Scientist: The target is a truncated resolvase from Staphylococcaceae, possibly one domain of the full protein. Resolvases are enzymes that cut and rejoin DNA at specific sites.
Target sequence: MAKIGYARVSTQDQSLDGQIDTLEEYGCERIFSEKASGRKTKRTELDKCLDYLREGDILVVYKLDRLGRTTKQLIELSQWLDENSIDLHIIDMNVSTKDAMGKMFFTVLLQS
The starting binder is a nanobody, a single antibody domain, numbered straight along its chain.
Starting design: EVQLVESGGGLVQAGGSLRLSCVASGIESISYIMAWYRQPPGNERDWVATIVGSRPAYADSVKGRFTVSRDNAKNTLYLQMNSLEPEDTATYYCWDWDRDIWGQGTLVTVSS

Folding the sequences together gives this model.
């Protein structure tokens, strides 16, 4: 239904604008963005993004590591997205769970 | 010093119910993403449920029987387990996604 973008940079990274431009070019109608450095708030932009997502939406990120830092974190989040019928698209890999080829790829990649 | 402490385990007959709790200390709030895992005797740790905000996802083996929930005011994660079967026998662990930490576990034994 809607393409929702999430962008994150670690530190001193100039690529946040580049990520946002890429997400806009993909057609994201809403983009949540944050820097990983500095004082943590009670609700991160990722938390707000996840709360905004609804069944049928597509979560779009530039790279998979923007969602989490460990395989376990990524597996957990992807399982939750799938259970709630939210598709995931990774721009740099050109992989989307909304189609059969992309879903098969994610199943193999995230199986432990 | 952040700690997760599970409780509510015990011996229960098949068909019975238990409610597990996971209380966090040393932090102002548990993460937006929390999960339950279980480790059956002699086996590896298996995913049970994940909750993002108030929206859950479940492993196929527990759908319809288990319910995960949270009480942010009490920094507590819950797992309501109904219609328990002997194969549910395991040590149950809670997991905080942001911090990548586990509790020490609570043992659930389901007898026939």
């Amino acid at each position: 239904m809607a393409k929702i973008g999430y962008a994150r940079v670690s530190t001193q990274d100039q690529s946040l604008d580049g990520q946002i431009d890429t997400l806009e070019e993909y057609g994201c109608e809403r983009i949540f963005s944050e820097k990983a450095s500095g004082r943590k708030t009670k609700r991160t932009e990722l938390d707000k993004c996840l709360d905004y997502l609804r069944e049928g939406d597509i979560l779009v990120v530039y790279k998979l590591d923007r969602l989490g830092r460990t395989t376990k974190q990524l597996i957990e989040l992807s399982q939750w997205l799938d259970e709630n019928s939210i598709d995931l698209h990774i721009i740099d890999m050109n992989v989307s769970t909304k189609d059969a080829m992309g879903k098969m790829f994610f199943t193999v990649l995230l199986q432990s | 010093e952040v700690q997760l402490v599970e409780s509510g385990g015990g011996l229960v007959q098949a068909g019975g119910s238990l409610r597990l709790s996971c209380v966090a200390s040393g932090i102002e709030s548990i993460s937006y993403i929390m999960a339950w895992y279980r480790q059956p005797p002699g086996n590896e740790r298996d995913w049970v449920a994940t909750i993002v905000g108030s929206r859950p996802a479940y492993a196929d083996s527990v759908k319809g029987r288990f319910t995960v929930s949270r009480d942010n005011a009490k920094n507590t994660l819950y797992l309501q387990m109904n219609s328990l079967e002997p194969e549910d026998t395991a040590t149950y662990y809670c997991w905080d996604w942001d911090r990548d930490i586990w509790g020490q576990g609570t043992l659930v034994t389901v007898s026939s």
What does the site look like?

Colleague: It is mostly helical, with some loop. Greasy target residues such as L46, L50, L67, L77 and W80 sit among acidic ones, D47, D51, E76 and E83, with basic K40, R43 and K72 nearby. The binder meets it with all three CDR loops and some framework. Structures and binding outcomes alike are computed here, and nothing has been measured.

Scientist: Start with CDR2. In the first round the substitution is P56L. How does it fare?

Colleague: Predicted binding is much weaker, so the starting design remains the working design. P56 makes a backbone hydrogen bond to the target's N84. With L56 the model no longer settles on a reliable placement, so there are no new contacts to read. The old contact doesn't involve the side chain, so it offers no clear reason.

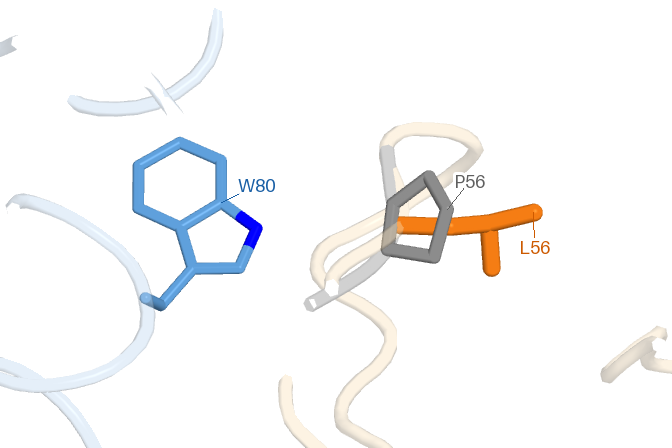
Close-up of P56L beside target residue W80, with the old side chain in gray, the new one in orange and the target in blue. Throughout, dashed lines are the polar contacts of just the one model drawn; the text goes by what most predictions agree on, which may be fewer bonds.

Scientist: The next round joins CDR2 and CDR3: T50W/W97V. What happens?

Colleague: The pair is far less likely to bind, by the model, and isn't kept. T50 hydrogen-bonds to the target's E76. W97 covers target residues L46, L67, G68, Q73 and E76, and hydrogen-bonds to Q73 through both backbone and side chain. The variant's pose is unreliable. Valine's smaller surface may cover those leucines poorly, but the two changes can't be separated.

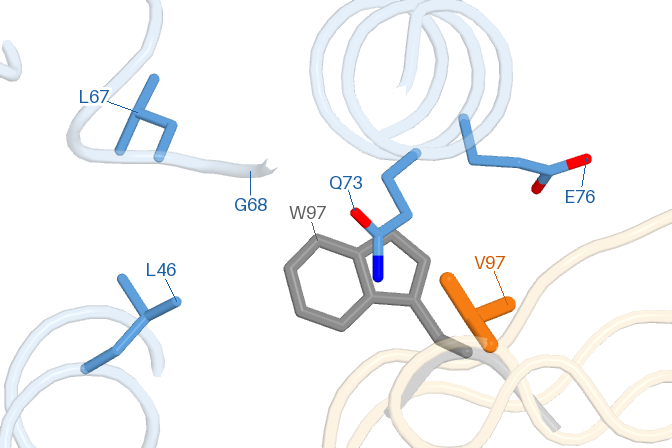
Close-up of W97V, laid onto the earlier design's pose, with target residues L46, L67, G68, Q73 and E76.

Scientist: Back in CDR2, what does A57V do?

Colleague: It underperforms badly in silico, and the working design is unchanged. A57 is a small residue resting against the target's W80 and E83. V57 leaves the model without a dependable pose. Valine's extra bulk is a plausible reason, though no contacts remain to confirm it.

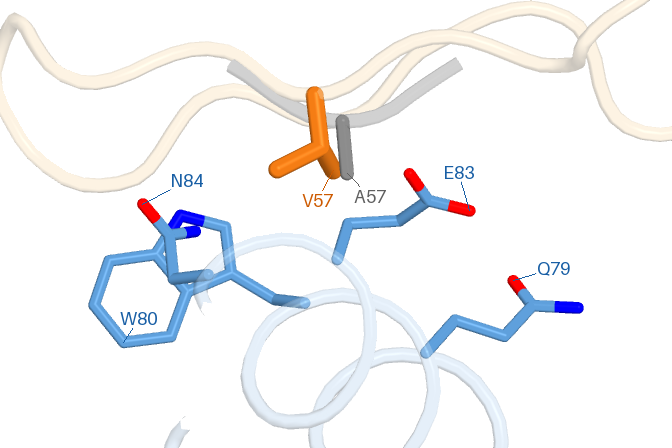
Close-up of A57V with target residues Q79, W80, E83 and N84.

Scientist: And P56I, another greasy side chain at position 56?

Colleague: Predicted affinity is much lower, and P56 stays. As with leucine, the placement becomes uncertain, and the backbone link to the target's N84 can't be counted on. Two aliphatic side chains now do badly here, but the contacts still don't say why.

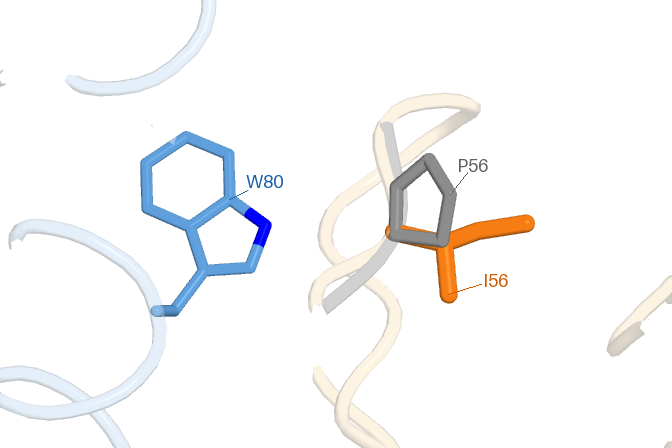
Close-up of P56I with target residue W80.

Scientist: R55Q is next, also in CDR2. Is the arginine needed?

Colleague: The model suggests so: the variant is predicted to bind much worse, and R55 is retained. The arginine side chain hydrogen-bonds to the backbone of the target's L50, D51 and L53. Q55 keeps the backbone hydrogen bond to W80 and still rests on that tryptophan, but the other three links vanish. Glutamine is shorter and uncharged, which probably explains the loss.

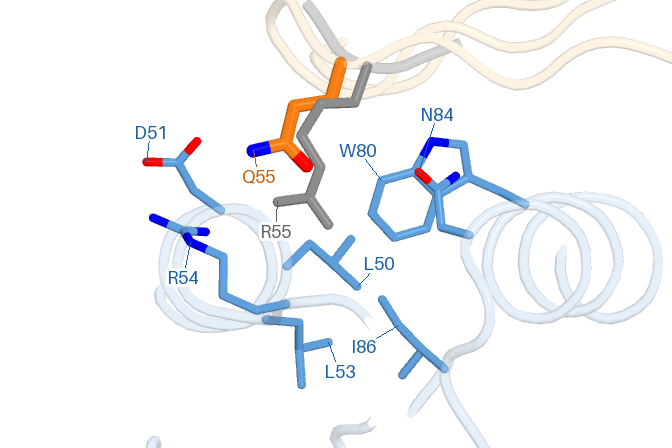
Close-up of R55Q with target residues L50, D51, L53, R54, W80, N84 and I86.

Scientist: Then a pair in the same loop, R55I/Y58R?

Colleague: Predicted binding is again much weaker, so neither substitution is carried forward. Isoleucine's side chain can't form hydrogen bonds, so it can't replace what R55 does with the target's L50, D51 and L53. Y58 has only a slight contact with the target's E83. The pose is unreliable, and Y58R may share the blame.

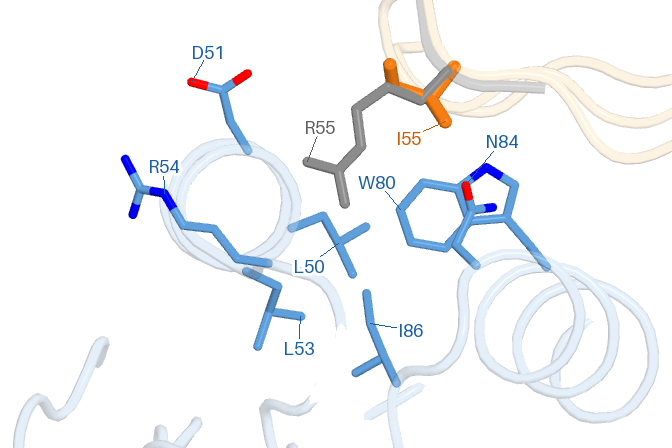
Close-up of R55I with target residues L50, D51, L53, R54, W80, N84 and I86.

Scientist: Moving to CDR1, what about E28D/Y32E?

Colleague: In silico it falls far short of the working design, which stands. E28 lies against the target's K42, while Y32 rests on D47 and hydrogen-bonds to D51. No firm pose survives. Placing the negative charge of E32 near two aspartates probably causes repulsion, whereas E28D keeps its charge and only shortens the side chain. Still, the pair was tested together.

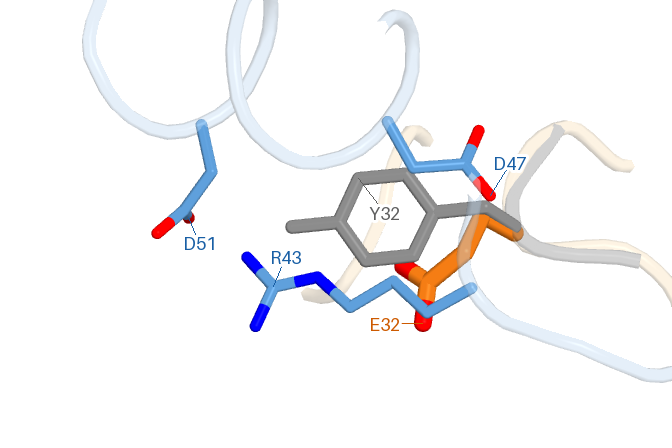
Close-up of Y32E with target residues R43, D47 and D51.

Scientist: Y32N/A57T avoids adding charge. Does that help?

Colleague: No, it is far less likely to bind, by the model, and is dropped. N32 still touches the target's D47 but loses the hydrogen bond to D51. T57 keeps A57's contacts with W80 and E83. Elsewhere, R55 loses its link to the backbone of D51, and W97 no longer rests on E76. The smaller, non-aromatic N32 may be part of the reason, but the pair doesn't isolate it.

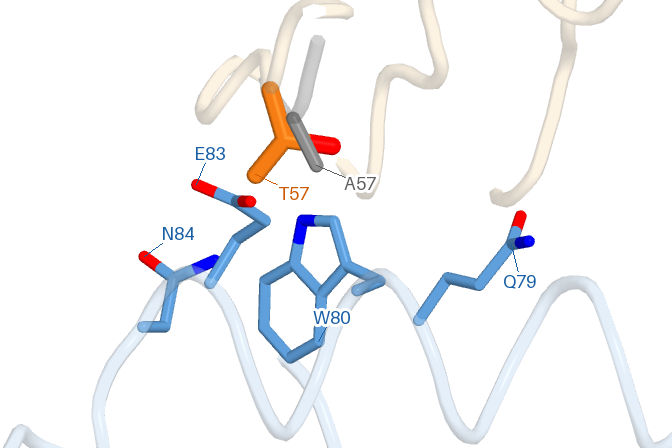
Close-up of A57T with target residues Q79, W80, E83 and N84.

Scientist: Now a single CDR1 substitution, E28K?

Colleague: It is predicted to bind worse, though the drop is less severe than in the earlier rounds. The working design keeps E28. That glutamate sits against the target's K42, and K28 finds no lasting contact. Two positive charges facing each other would be expected to repel.

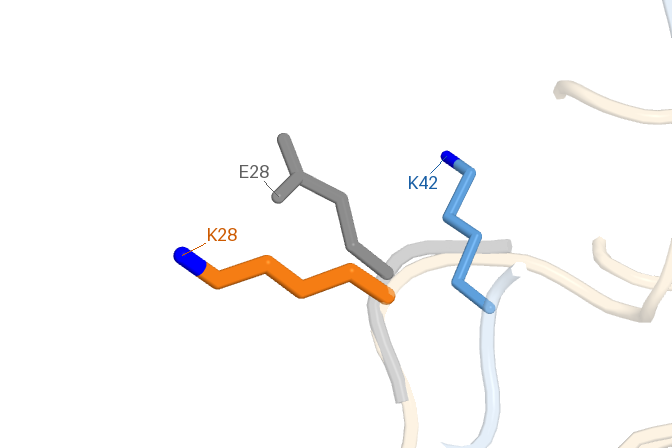
Close-up of E28K with target residue K42.

Scientist: E28W/W95H changes CDR1 and CDR3 together. What is the outcome?

Colleague: It outperforms the working design in silico, so both substitutions are carried forward. W95 lies across the target's K72, Q73 and E76. H95 covers less, holding only E76, but adds a hydrogen bond to it. W28 has no lasting contact with the target. There are costs too: T50 loses its hydrogen bond to E76, R55 loses one to D51, and the binder's D98 comes near the target's D47, a like charge. The contacts don't fully explain the gain, and neither substitution can claim it alone.

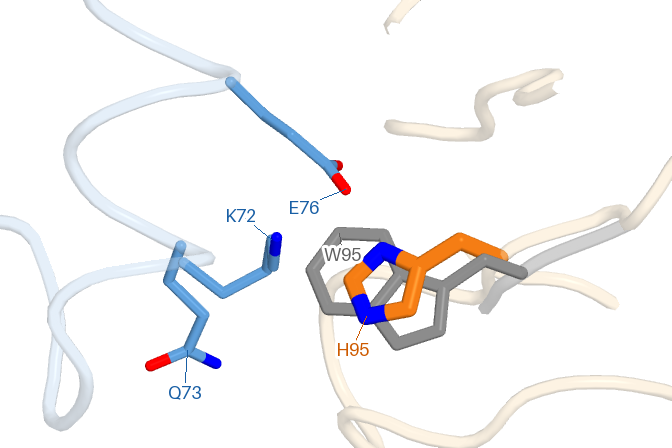
Close-up of W95H with target residues K72, Q73 and E76.

Scientist: From that new working design, how does A57R/Y58N do?

Colleague: Predicted affinity is much lower, and both residues revert. A57 sits on the target's W80 and E83, and Y58 only grazes E83. The variant has no trustworthy pose. Arginine's charge could in principle suit E83, so its size is the likelier problem, but Y58N clouds the reading.

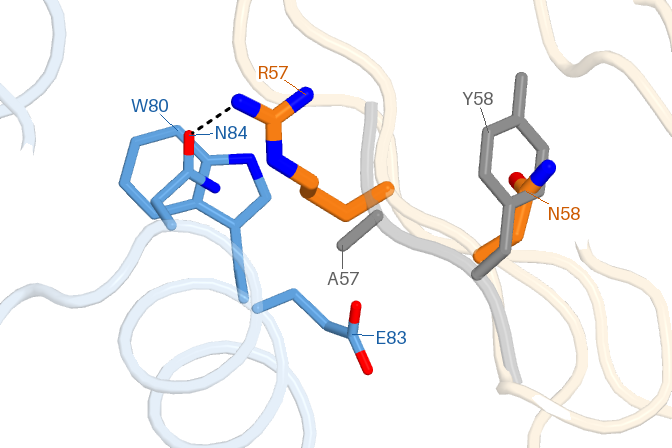
Close-up of A57R and Y58N with target residues W80, E83 and N84.

Scientist: And A35K/W97D, in CDR1 and CDR3?

Colleague: Much weaker predicted binding, so the working design holds. A35 lightly touches the target's E76, and W97 spans the leucines L46 and L67 plus G68, Q73 and E76. The pose is lost. A small, charged aspartate is a poor match for greasy leucines, which may matter here, but A35K could also be responsible.

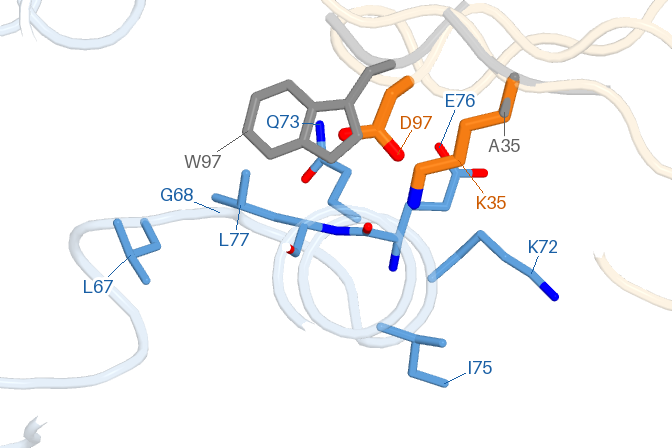
Close-up of W97D and A35K, laid onto the earlier design's pose, with target residues L67, G68, K72, Q73, I75, E76 and L77.

Scientist: H95Y revisits one of the residues carried forward. Better or worse?

Colleague: Worse, according to the predictions, so H95 stays. Y95 still rests on the target's E76, but its hydrogen bonds go to K72 and Q73 instead. That is one more partner than histidine has, so the count doesn't explain the result. The polar link to acidic E76 may be worth more.

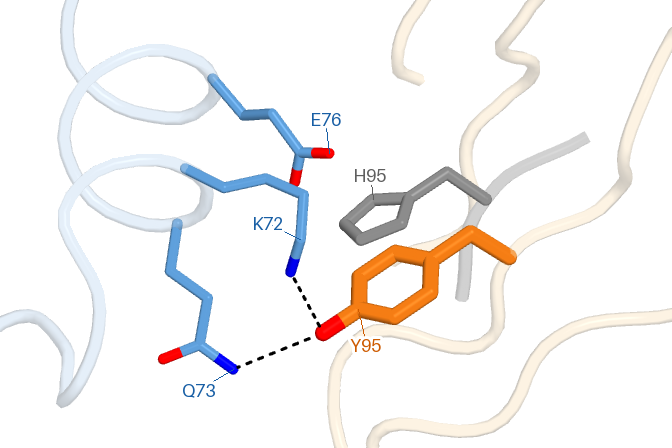
Close-up of H95Y with target residues K72, Q73 and E76.

Scientist: What about T50A/D100S, in CDR2 and CDR3?

Colleague: The pair is predicted to bind far worse, and neither is kept. In the working design T50 rests on the target's W80, and D100 has a faint contact with T70. The variant can't be placed reliably. Alanine is smaller than threonine and has no hydroxyl, which might weaken that spot, but D100S changed as well.

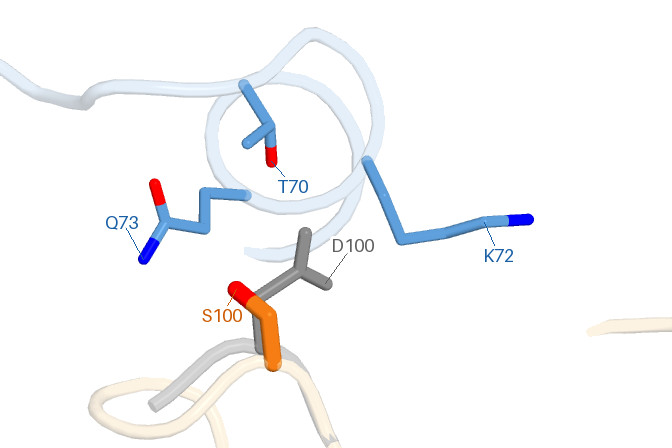
Close-up of D100S with target residues T70, K72 and Q73.

Scientist: A57G goes smaller rather than larger. Any change?

Colleague: Hardly any: predicted binding is about level, so A57 remains. G57 only skims the target's W80, E83 and N84, a looser hold than alanine's. In partial exchange, T50 now rests on E76. Losing one methyl group seems to cost little here.

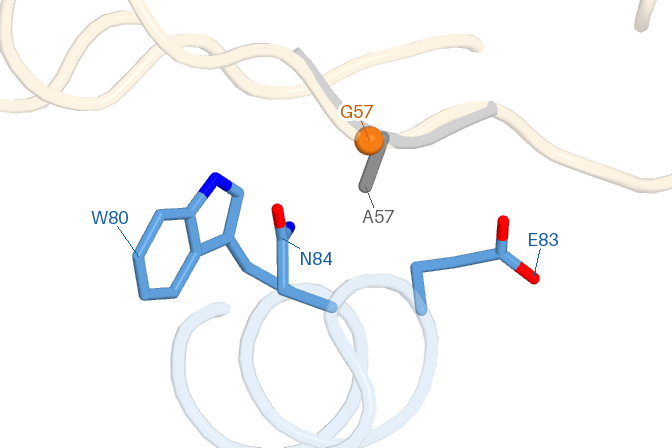
Close-up of A57G with target residues W80, E83 and N84.

Scientist: Position 56 returns with P56Y. How does tyrosine do?

Colleague: Predicted binding is stronger, and Y56 joins the working design. Its own contacts are slight, touching the target's W80, E83 and N84. The clearer gains lie elsewhere: I33 reaches L77, Y37 hydrogen-bonds to the backbone of K72, and W47 meets I75. The binder's D60 also no longer sits near E83, a like charge. Tyrosine's ring and hydroxyl may suit this mixed surface better than a plain aliphatic chain, but leucine and isoleucine were tried in the starting design, so the comparison is indirect.

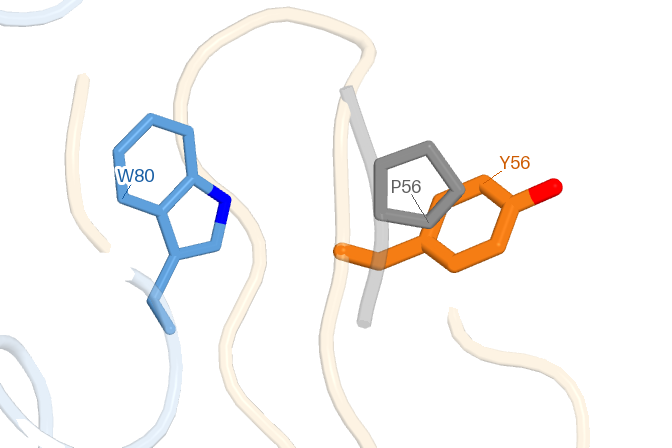
Close-up of P56Y with target residue W80.

Scientist: A35K now comes alone. Does it do any better without W97D?

Colleague: No, it still underperforms by a wide margin in silico, and A35 is kept. The alanine rests on the target's E76, and with K35 the pose becomes unreliable. An opposite charge near E76 might look attractive, so lysine's length and bulk are the likelier trouble.

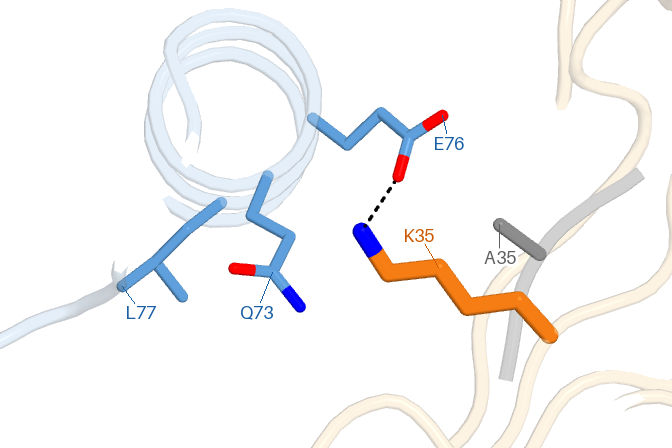
Close-up of A35K with target residues Q73, E76 and L77.

Scientist: And W97Q on its own?

Colleague: It is far less likely to bind, by the model, so W97 stays. Q97 keeps the backbone hydrogen bond to the target's Q73 and still touches that residue. It loses the side-chain hydrogen bond there, along with contacts to L46, L67, G68, E76 and L77. Glutamine is smaller and polar, so it probably can't replace the tryptophan's broad greasy cover.

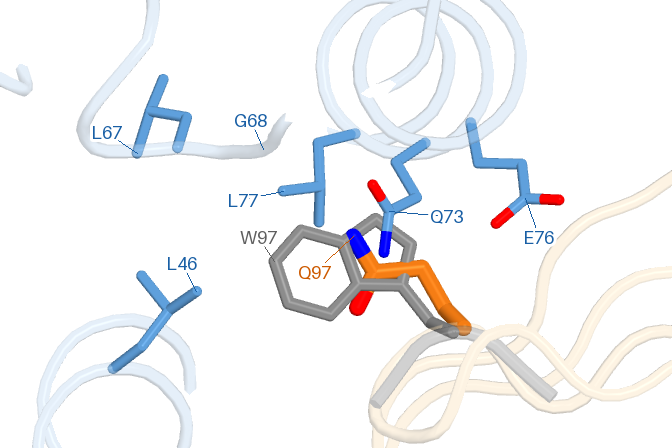
Close-up of W97Q with target residues L46, L67, G68, Q73, E76 and L77.

Scientist: Which design comes out on top?

Colleague: The one carrying E28W, W95H and P56Y. Its predicted binding is much stronger than the starting design's, with a confident modelled interface.
Final design: EVQLVESGGGLVQAGGSLRLSCVASGIWSISYIMAWYRQPPGNERDWVATIVGSRYAYADSVKGRFTVSRDNAKNTLYLQMNSLEPEDTATYYCHDWDRDIWGQGTLVTVSS

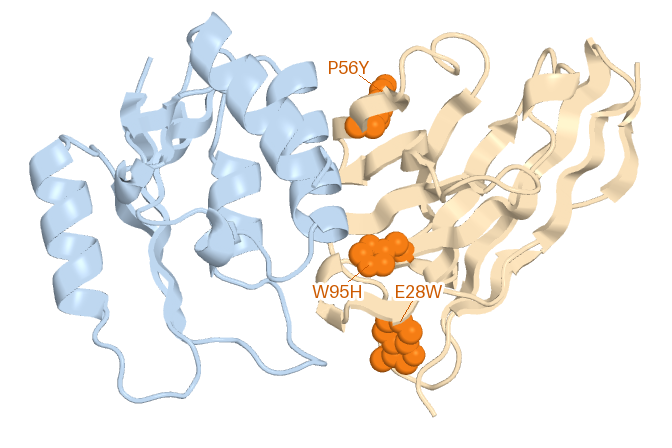
The whole final complex, with the target in pale blue, the binder in pale orange and the side chains that differ from the start as orange spheres.

Scientist: So what does this target want from a binder?

Colleague: The predictions favor a large aromatic at 97, covering the target's L46, L67 and L77. Glutamine fails there alone, and valine and aspartate fail in pairs. They favor arginine at 55, whose side chain reaches the backbone of L50 and L53; glutamine alone loses much of the predicted binding.

Positions 35 and 57 call for small residues. Lysine at 35 and valine at 57 each do badly alone, while glycine at 57 roughly matches alanine. At 95, histidine facing E76 beats tyrosine, but its advantage over tryptophan was seen only alongside E28W. At 56, tyrosine helps, while leucine and isoleucine hurt in the earlier background.

Tyrosine at 32, near D47 and D51, looks worth keeping, though its replacements were tested only in pairs. The same doubt covers threonine at 50. K63 forms a salt bridge with E83 that was never varied, so its value is untested.

As for what to avoid: lysine at 28 near K42, bulk at 35 or 57, and small or polar replacements for W97. Extra negative charge near D47 and D51 is also a sensible worry, though less firmly supported.